The binder, an antibody Fv, covered a patch of helix and strand on an HPr domain-containing protein from Fictibacillus. A methionine and a leucine lay at the middle of the patch, with serines and lysines around them, a strand to one side and another helix to the other.

Target sequence: MKTYCFLQEKMNSRTISKLVHKANEFEECQIYFEFDNCQMNAKSMLSMSKLSGMAGLCCITAQGQDQQDALEGIREICAGKLV

Starting design: VH: QVQLQESGPGLVKPSQTLSLTCSFSGFSLSSGENAVGWIRQPSGKGLEWLAHIFRGDITRYNPSLKSRLTISKDTSKNQVSLKITSVTAADTAVYFCARANLYEVALDSWGQGTLVTVSS VL: DIQMTQSTSSLSASVGDRVTITCRASQSVNNNLNWYQQKPGKAVKLLIYWASRLQSGVPSRFSGSGSGTDYTLTISSLQQEDFATYFCQQVWSPAPTFGQGTKLEIK

Binder residues carry H: or L: for the heavy or light chain and are numbered sequentially along each; target residues have no prefix. All structures and outcomes here came from computed predictions of the interface, and none was confirmed by experiment.

The first variant swapped L:proline 94 to threonine and was predicted to bind more weakly than the start. In CDR-L3, the proline had rested against Lys43 and Ser44, whereas the threonine variant could not be placed reliably. The rigid ring may have held the loop in shape.

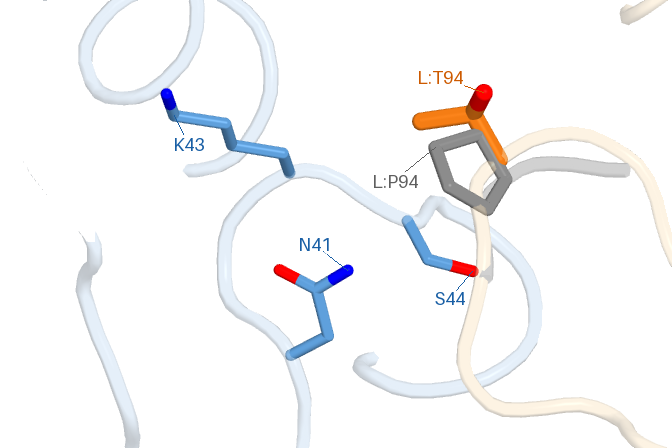
L:proline 94 to threonine near Asn41, Lys43 and Ser44, with the old side chain gray, the new one orange and target residues blue. These views use one predicted model apiece and draw its polar contacts as dashes; the discussion ignores those that don't recur across predictions.

Two CDR-L3 swaps, L:valine 91 to leucine and L:proline 96 to leucine, were together predicted to boost binding. L:Leu91 kept the valine's contact with Leu46, reached Ser47 and made a backbone hydrogen bond to Ser44. L:Leu96 packed against Leu46, which the proline had only grazed. Elsewhere, L:Asn32 gained a hydrogen bond to Ser47 and H:Gly32 lost one to Ser52. The leucines probably enclosed the nonpolar Leu46 more fully, though their separate effects were unknown. This became the working design.

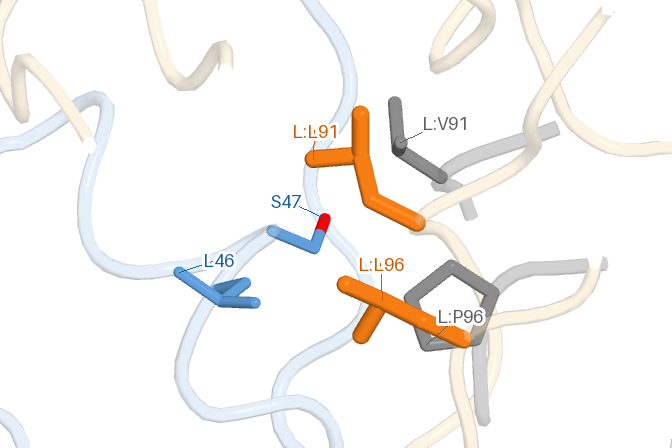
L:valine 91 to leucine and L:proline 96 to leucine, beside Leu46 and Ser47.

Changing L:asparagine 32 to aspartate was predicted to diminish binding sharply. This CDR-L1 amide had hydrogen-bonded to Ser47 and the backbone of Gln39, and no dependable pose emerged without it. Aspartate has a similar shape but adds a charge and lacks the donor group, either of which could have mattered.

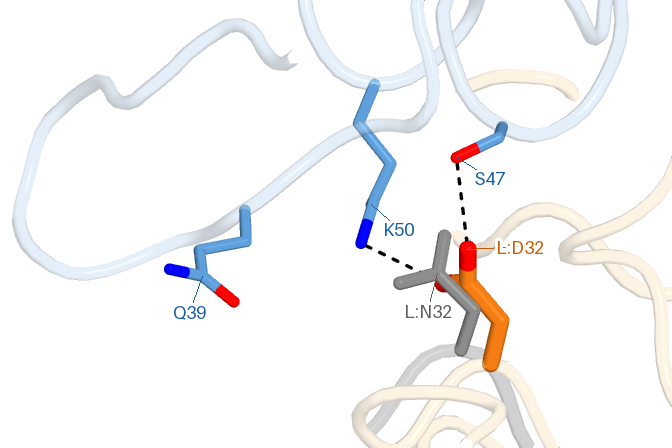
L:asparagine 32 to aspartate, with Gln39, Ser47 and Lys50.

With H:isoleucine 58 to tyrosine, in CDR-H2, the binder was predicted to bind far more weakly. The isoleucine had lain along Ser13, Arg14 and Ser17, while the variant's placement was uncertain. A long aromatic side chain may not have fitted against that helix.

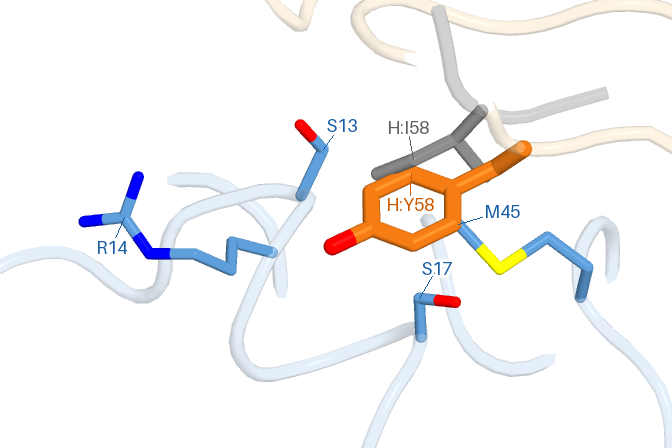
H:isoleucine 58 to tyrosine, with Ser13, Arg14, Ser17 and Met45.

The next variant combined H:arginine 55 to tryptophan with H:arginine 60 to glutamine, both in CDR-H2, and was predicted to bind more weakly. H:Trp55 leaned on Ser13, which the arginine had scarcely reached. H:Gln60 stayed against Met45 but lacked the old hydrogen bond to Ser17. H:Ile58 also left Ser13, and backbone bonds from H:Tyr103 to Lys50 and from L:Trp92 to Ser44 disappeared. These losses apparently outweighed the added packing.

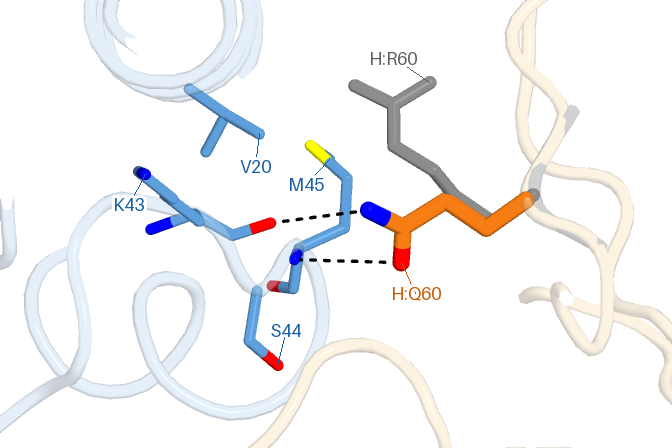
H:arginine 60 to glutamine near Val20, Lys43, Ser44 and Met45, with the old binder laid onto the new pose.

In the same loop, H:phenylalanine 54 to tyrosine with H:arginine 55 to proline was predicted to boost binding. H:Tyr54 kept Met45 but gave up Leu46, and H:Pro55 brushed Ser13 as lightly as the arginine had. H:Ile58 gained contact with Met45, while H:Val105 lost Ser49. These contacts did not explain the gain, although proline might have stiffened the loop. Both swaps joined the working design.

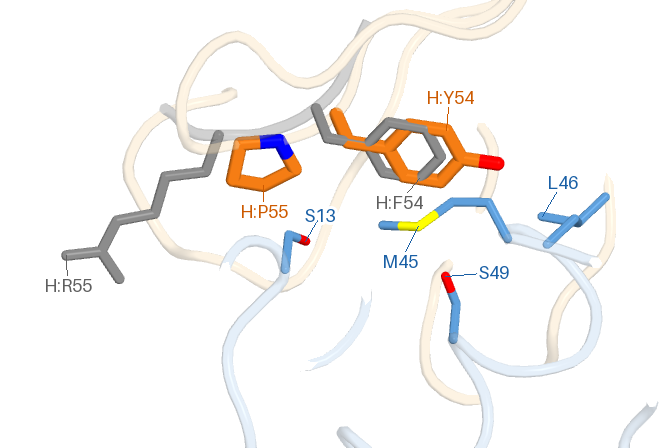
H:phenylalanine 54 to tyrosine and H:arginine 55 to proline, with Ser13, Met45, Leu46 and Ser49.

Swapping L:tryptophan 92 to serine was predicted to diminish binding greatly. The CDR-L3 tryptophan had spread over Tyr32, Gln39, Met40 and Asn41 on the target's strands, with a backbone hydrogen bond to Asn41. The variant had no trustworthy pose, plausibly because serine could cover so little of that surface.

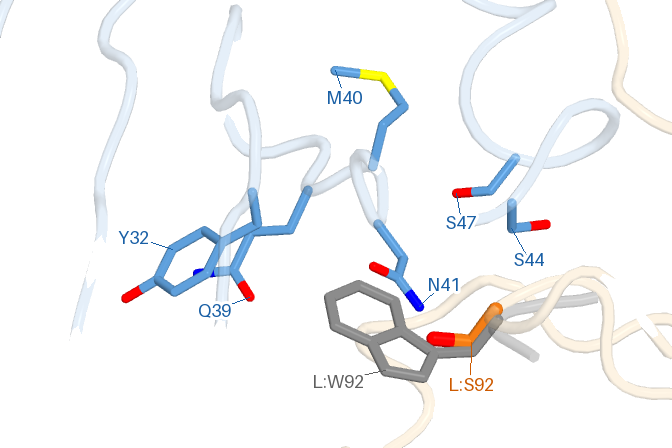
L:tryptophan 92 to serine, laid onto the earlier design's pose, near Tyr32, Gln39, Met40 and Asn41.

A variant carrying L:proline 94 to serine was predicted to bind much more weakly. Packing against Lys43 and Ser44 gave way to an uncertain arrangement. As with threonine, a small polar residue seemed unable to replace the ring and its restraint on the backbone.

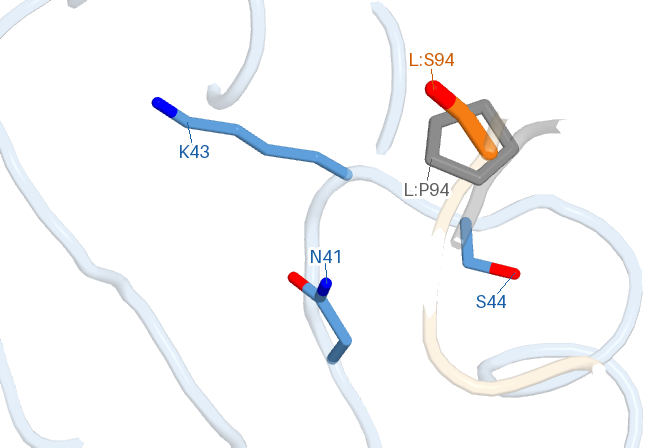
L:proline 94 to serine, with Asn41, Lys43 and Ser44.

Pairing H:arginine 60 to serine with L:leucine 96 to lysine was predicted to diminish binding severely. The arginine had bonded to Ser17 and lain against Met45, and the leucine had met Leu46; neither replacement could be located with confidence. Lost reach toward Met45 or a charge beside Leu46 could have been responsible.

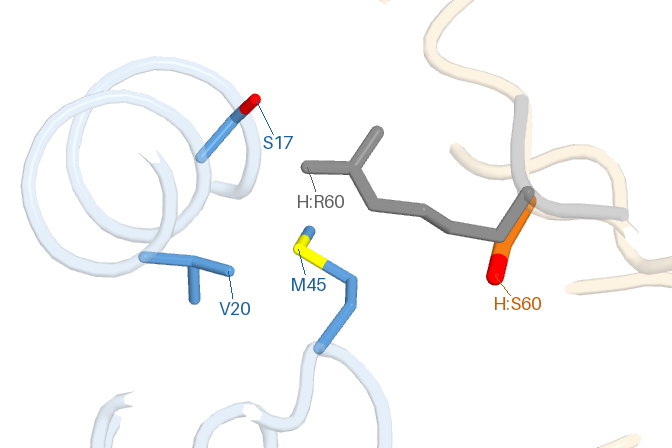
H:arginine 60 to serine, laid onto the earlier design's pose, with Ser17, Val20 and Met45.

In CDR-H3, H:leucine 102 to asparagine gave a variant predicted to bind far more weakly. The leucine had sat against Ser49, and the new complex was poorly defined. Since the two side chains are close in size, the cost of burying a polar amide was a possible cause.

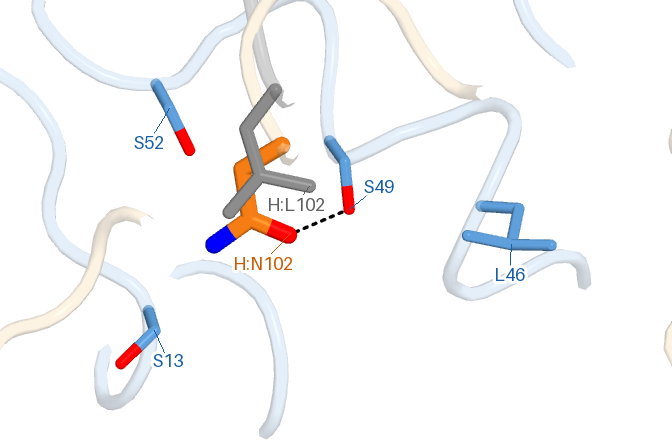
H:leucine 102 to asparagine, with Ser13, Leu46, Ser49 and Ser52.

Changing H:tyrosine 54 to valine was predicted to diminish binding steeply. Both phenylalanine and tyrosine had reached Met45 from here, but valine yielded no reliable pose. Its short, branched side chain probably could not stand in for an aromatic ring.

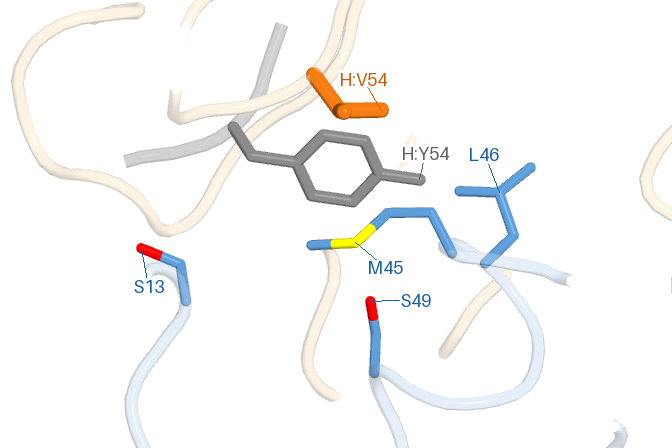
H:tyrosine 54 to valine, with Ser13, Met45, Leu46 and Ser49.

Another variant joined H:tyrosine 54 to arginine with L:proline 94 to tyrosine and was predicted to bind much more weakly. It replaced the ring on Met45 and the proline on Lys43 and Ser44, and its own contacts remained unresolved. Single swaps had already suggested that both positions were sensitive, so either could have contributed.

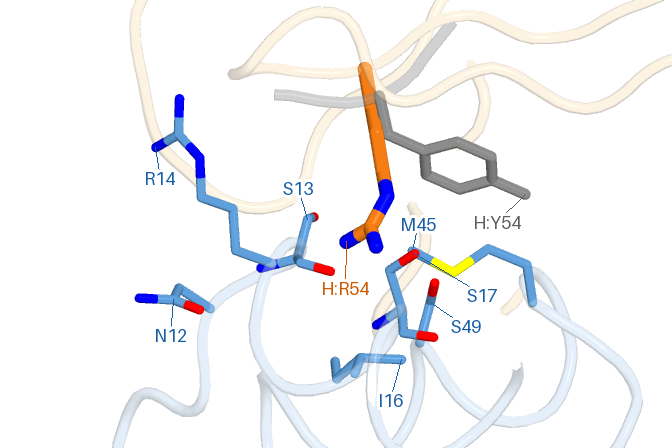
H:tyrosine 54 to arginine, laid onto the earlier design's pose, near Ser13, Arg14, Ser17, Met45 and Ser49.

The CDR-H2 swap of H:glycine 56 to methionine was predicted to diminish binding. Methionine packed against Arg14, which glycine had hardly touched, but H:Ile58 lost Met45. The added side chain may have shifted the loop, trading a central nonpolar contact for one at the rim.

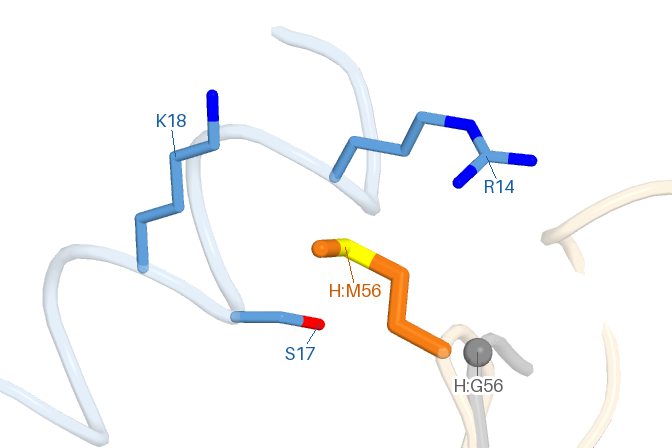
H:glycine 56 to methionine near Arg14, Ser17 and Lys18, with the old binder laid onto the new pose.

With L:tryptophan 92 to valine, the binder was predicted to bind far more weakly. The broad contact with Tyr32 and Gln39 through Asn41 had no dependable counterpart in the variant. Nonpolar valine fared like polar serine, suggesting that the size and flat face of the indole were what counted.

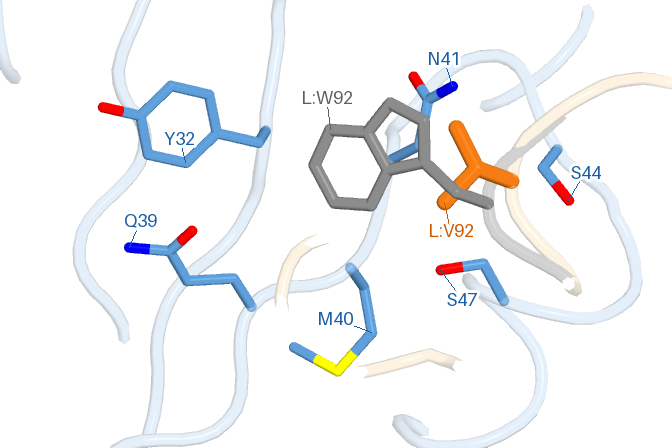
L:tryptophan 92 to valine, laid onto the earlier design's pose, near Tyr32, Gln39, Met40 and Asn41.

Swapping L:asparagine 32 to arginine was predicted to diminish binding greatly. The asparagine had bridged the Gln39 backbone and Ser47, whereas the arginine variant could not be positioned with any certainty. Arginine can donate hydrogen bonds but is long and charged; together with aspartate, it pointed to a need for a compact, neutral amide.

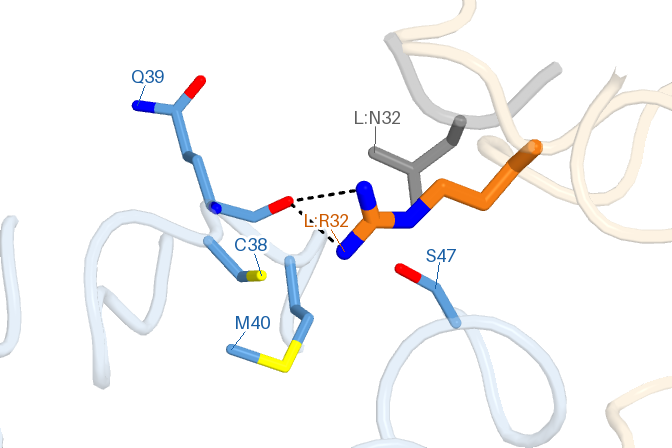
L:asparagine 32 to arginine, with Cys38, Gln39, Met40 and Ser47.

A variant with H:arginine 60 to phenylalanine was predicted to bind more tightly. The ring gave up the hydrogen bond to Ser17, kept Met45 and added Val20. Around it, backbone bonds formed from H:Gly32 to Ser13 and from H:Pro55 to Ser17, and H:Val105 regained Ser49. Meanwhile H:His52 left Leu46, H:Ile58 left Met45, and H:Tyr103 lost its bond to Lys50. Val20 and Met45 offered a nonpolar surface that likely suited phenylalanine better than a polar side chain. The swap entered the working design.

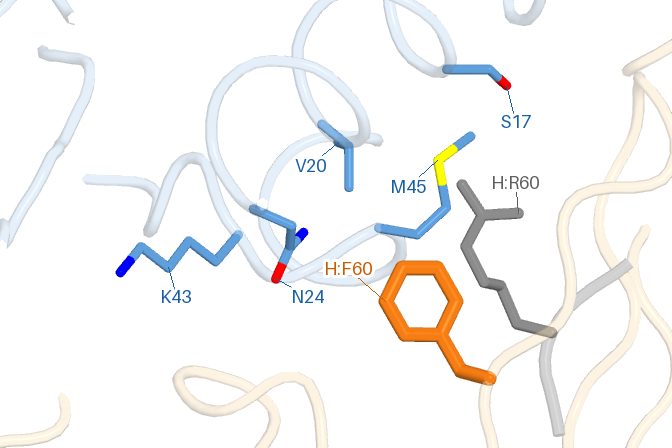
H:arginine 60 to phenylalanine, with Ser17, Val20, Asn24, Lys43 and Met45.

In CDR-L3, L:serine 93 to glycine was predicted to boost binding. The serine had by then only skimmed Asn41 and Ser44, while glycine made a backbone hydrogen bond to Ser44. H:His52 returned to Leu46 and H:Phe60 extended to Ser17 and His21, although the recent backbone bonds of H:Gly32 and H:Pro55 were lost. Glycine's backbone freedom may have let the loop settle against the target. This swap was kept.

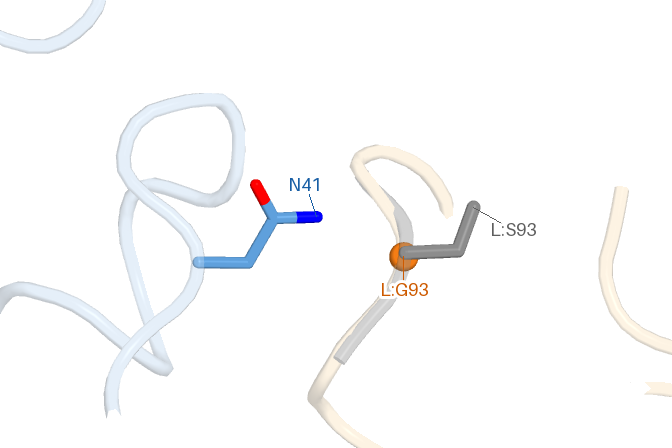
L:serine 93 to glycine, beside Asn41.

That variant was the best overall and was predicted to bind far more tightly than the start, with a confidently modelled interface. It carried the new residues H:Tyr54, H:Pro55, H:Phe60, L:Leu91, L:Gly93 and L:Leu96.

Final design: VH: QVQLQESGPGLVKPSQTLSLTCSFSGFSLSSGENAVGWIRQPSGKGLEWLAHIYPGDITFYNPSLKSRLTISKDTSKNQVSLKITSVTAADTAVYFCARANLYEVALDSWGQGTLVTVSS VL: DIQMTQSTSSLSASVGDRVTITCRASQSVNNNLNWYQQKPGKAVKLLIYWASRLQSGVPSRFSGSGSGTDYTLTISSLQQEDFATYFCQQLWGPALTFGQGTKLEIK

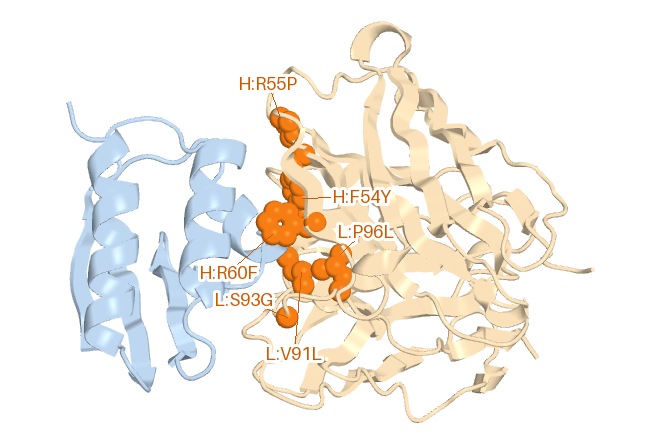
The whole final complex, with the target pale blue, the binder pale orange and side chains that differ from the start as orange spheres.

Taken together, the predictions favored nonpolar cover over Met45 and Leu46. Aromatic rings at H:54 and H:60 met the methionine, with H:Phe60 also reaching Val20, and the leucines introduced jointly at L:91 and L:96 met Leu46. Aliphatic side chains were preferred at H:58 and H:102. Along the target's strands, the predictions favored the broad indole of L:Trp92 and the neutral amide of L:Asn32, and near Lys43 and Ser44 they favored L:Gly93 followed by L:Pro94. The changes to avoid were shrinking L:Trp92, removing the ring at H:54, replacing L:Pro94, putting either charge at L:32, adding bulk at H:56 or H:58, and making H:102 polar.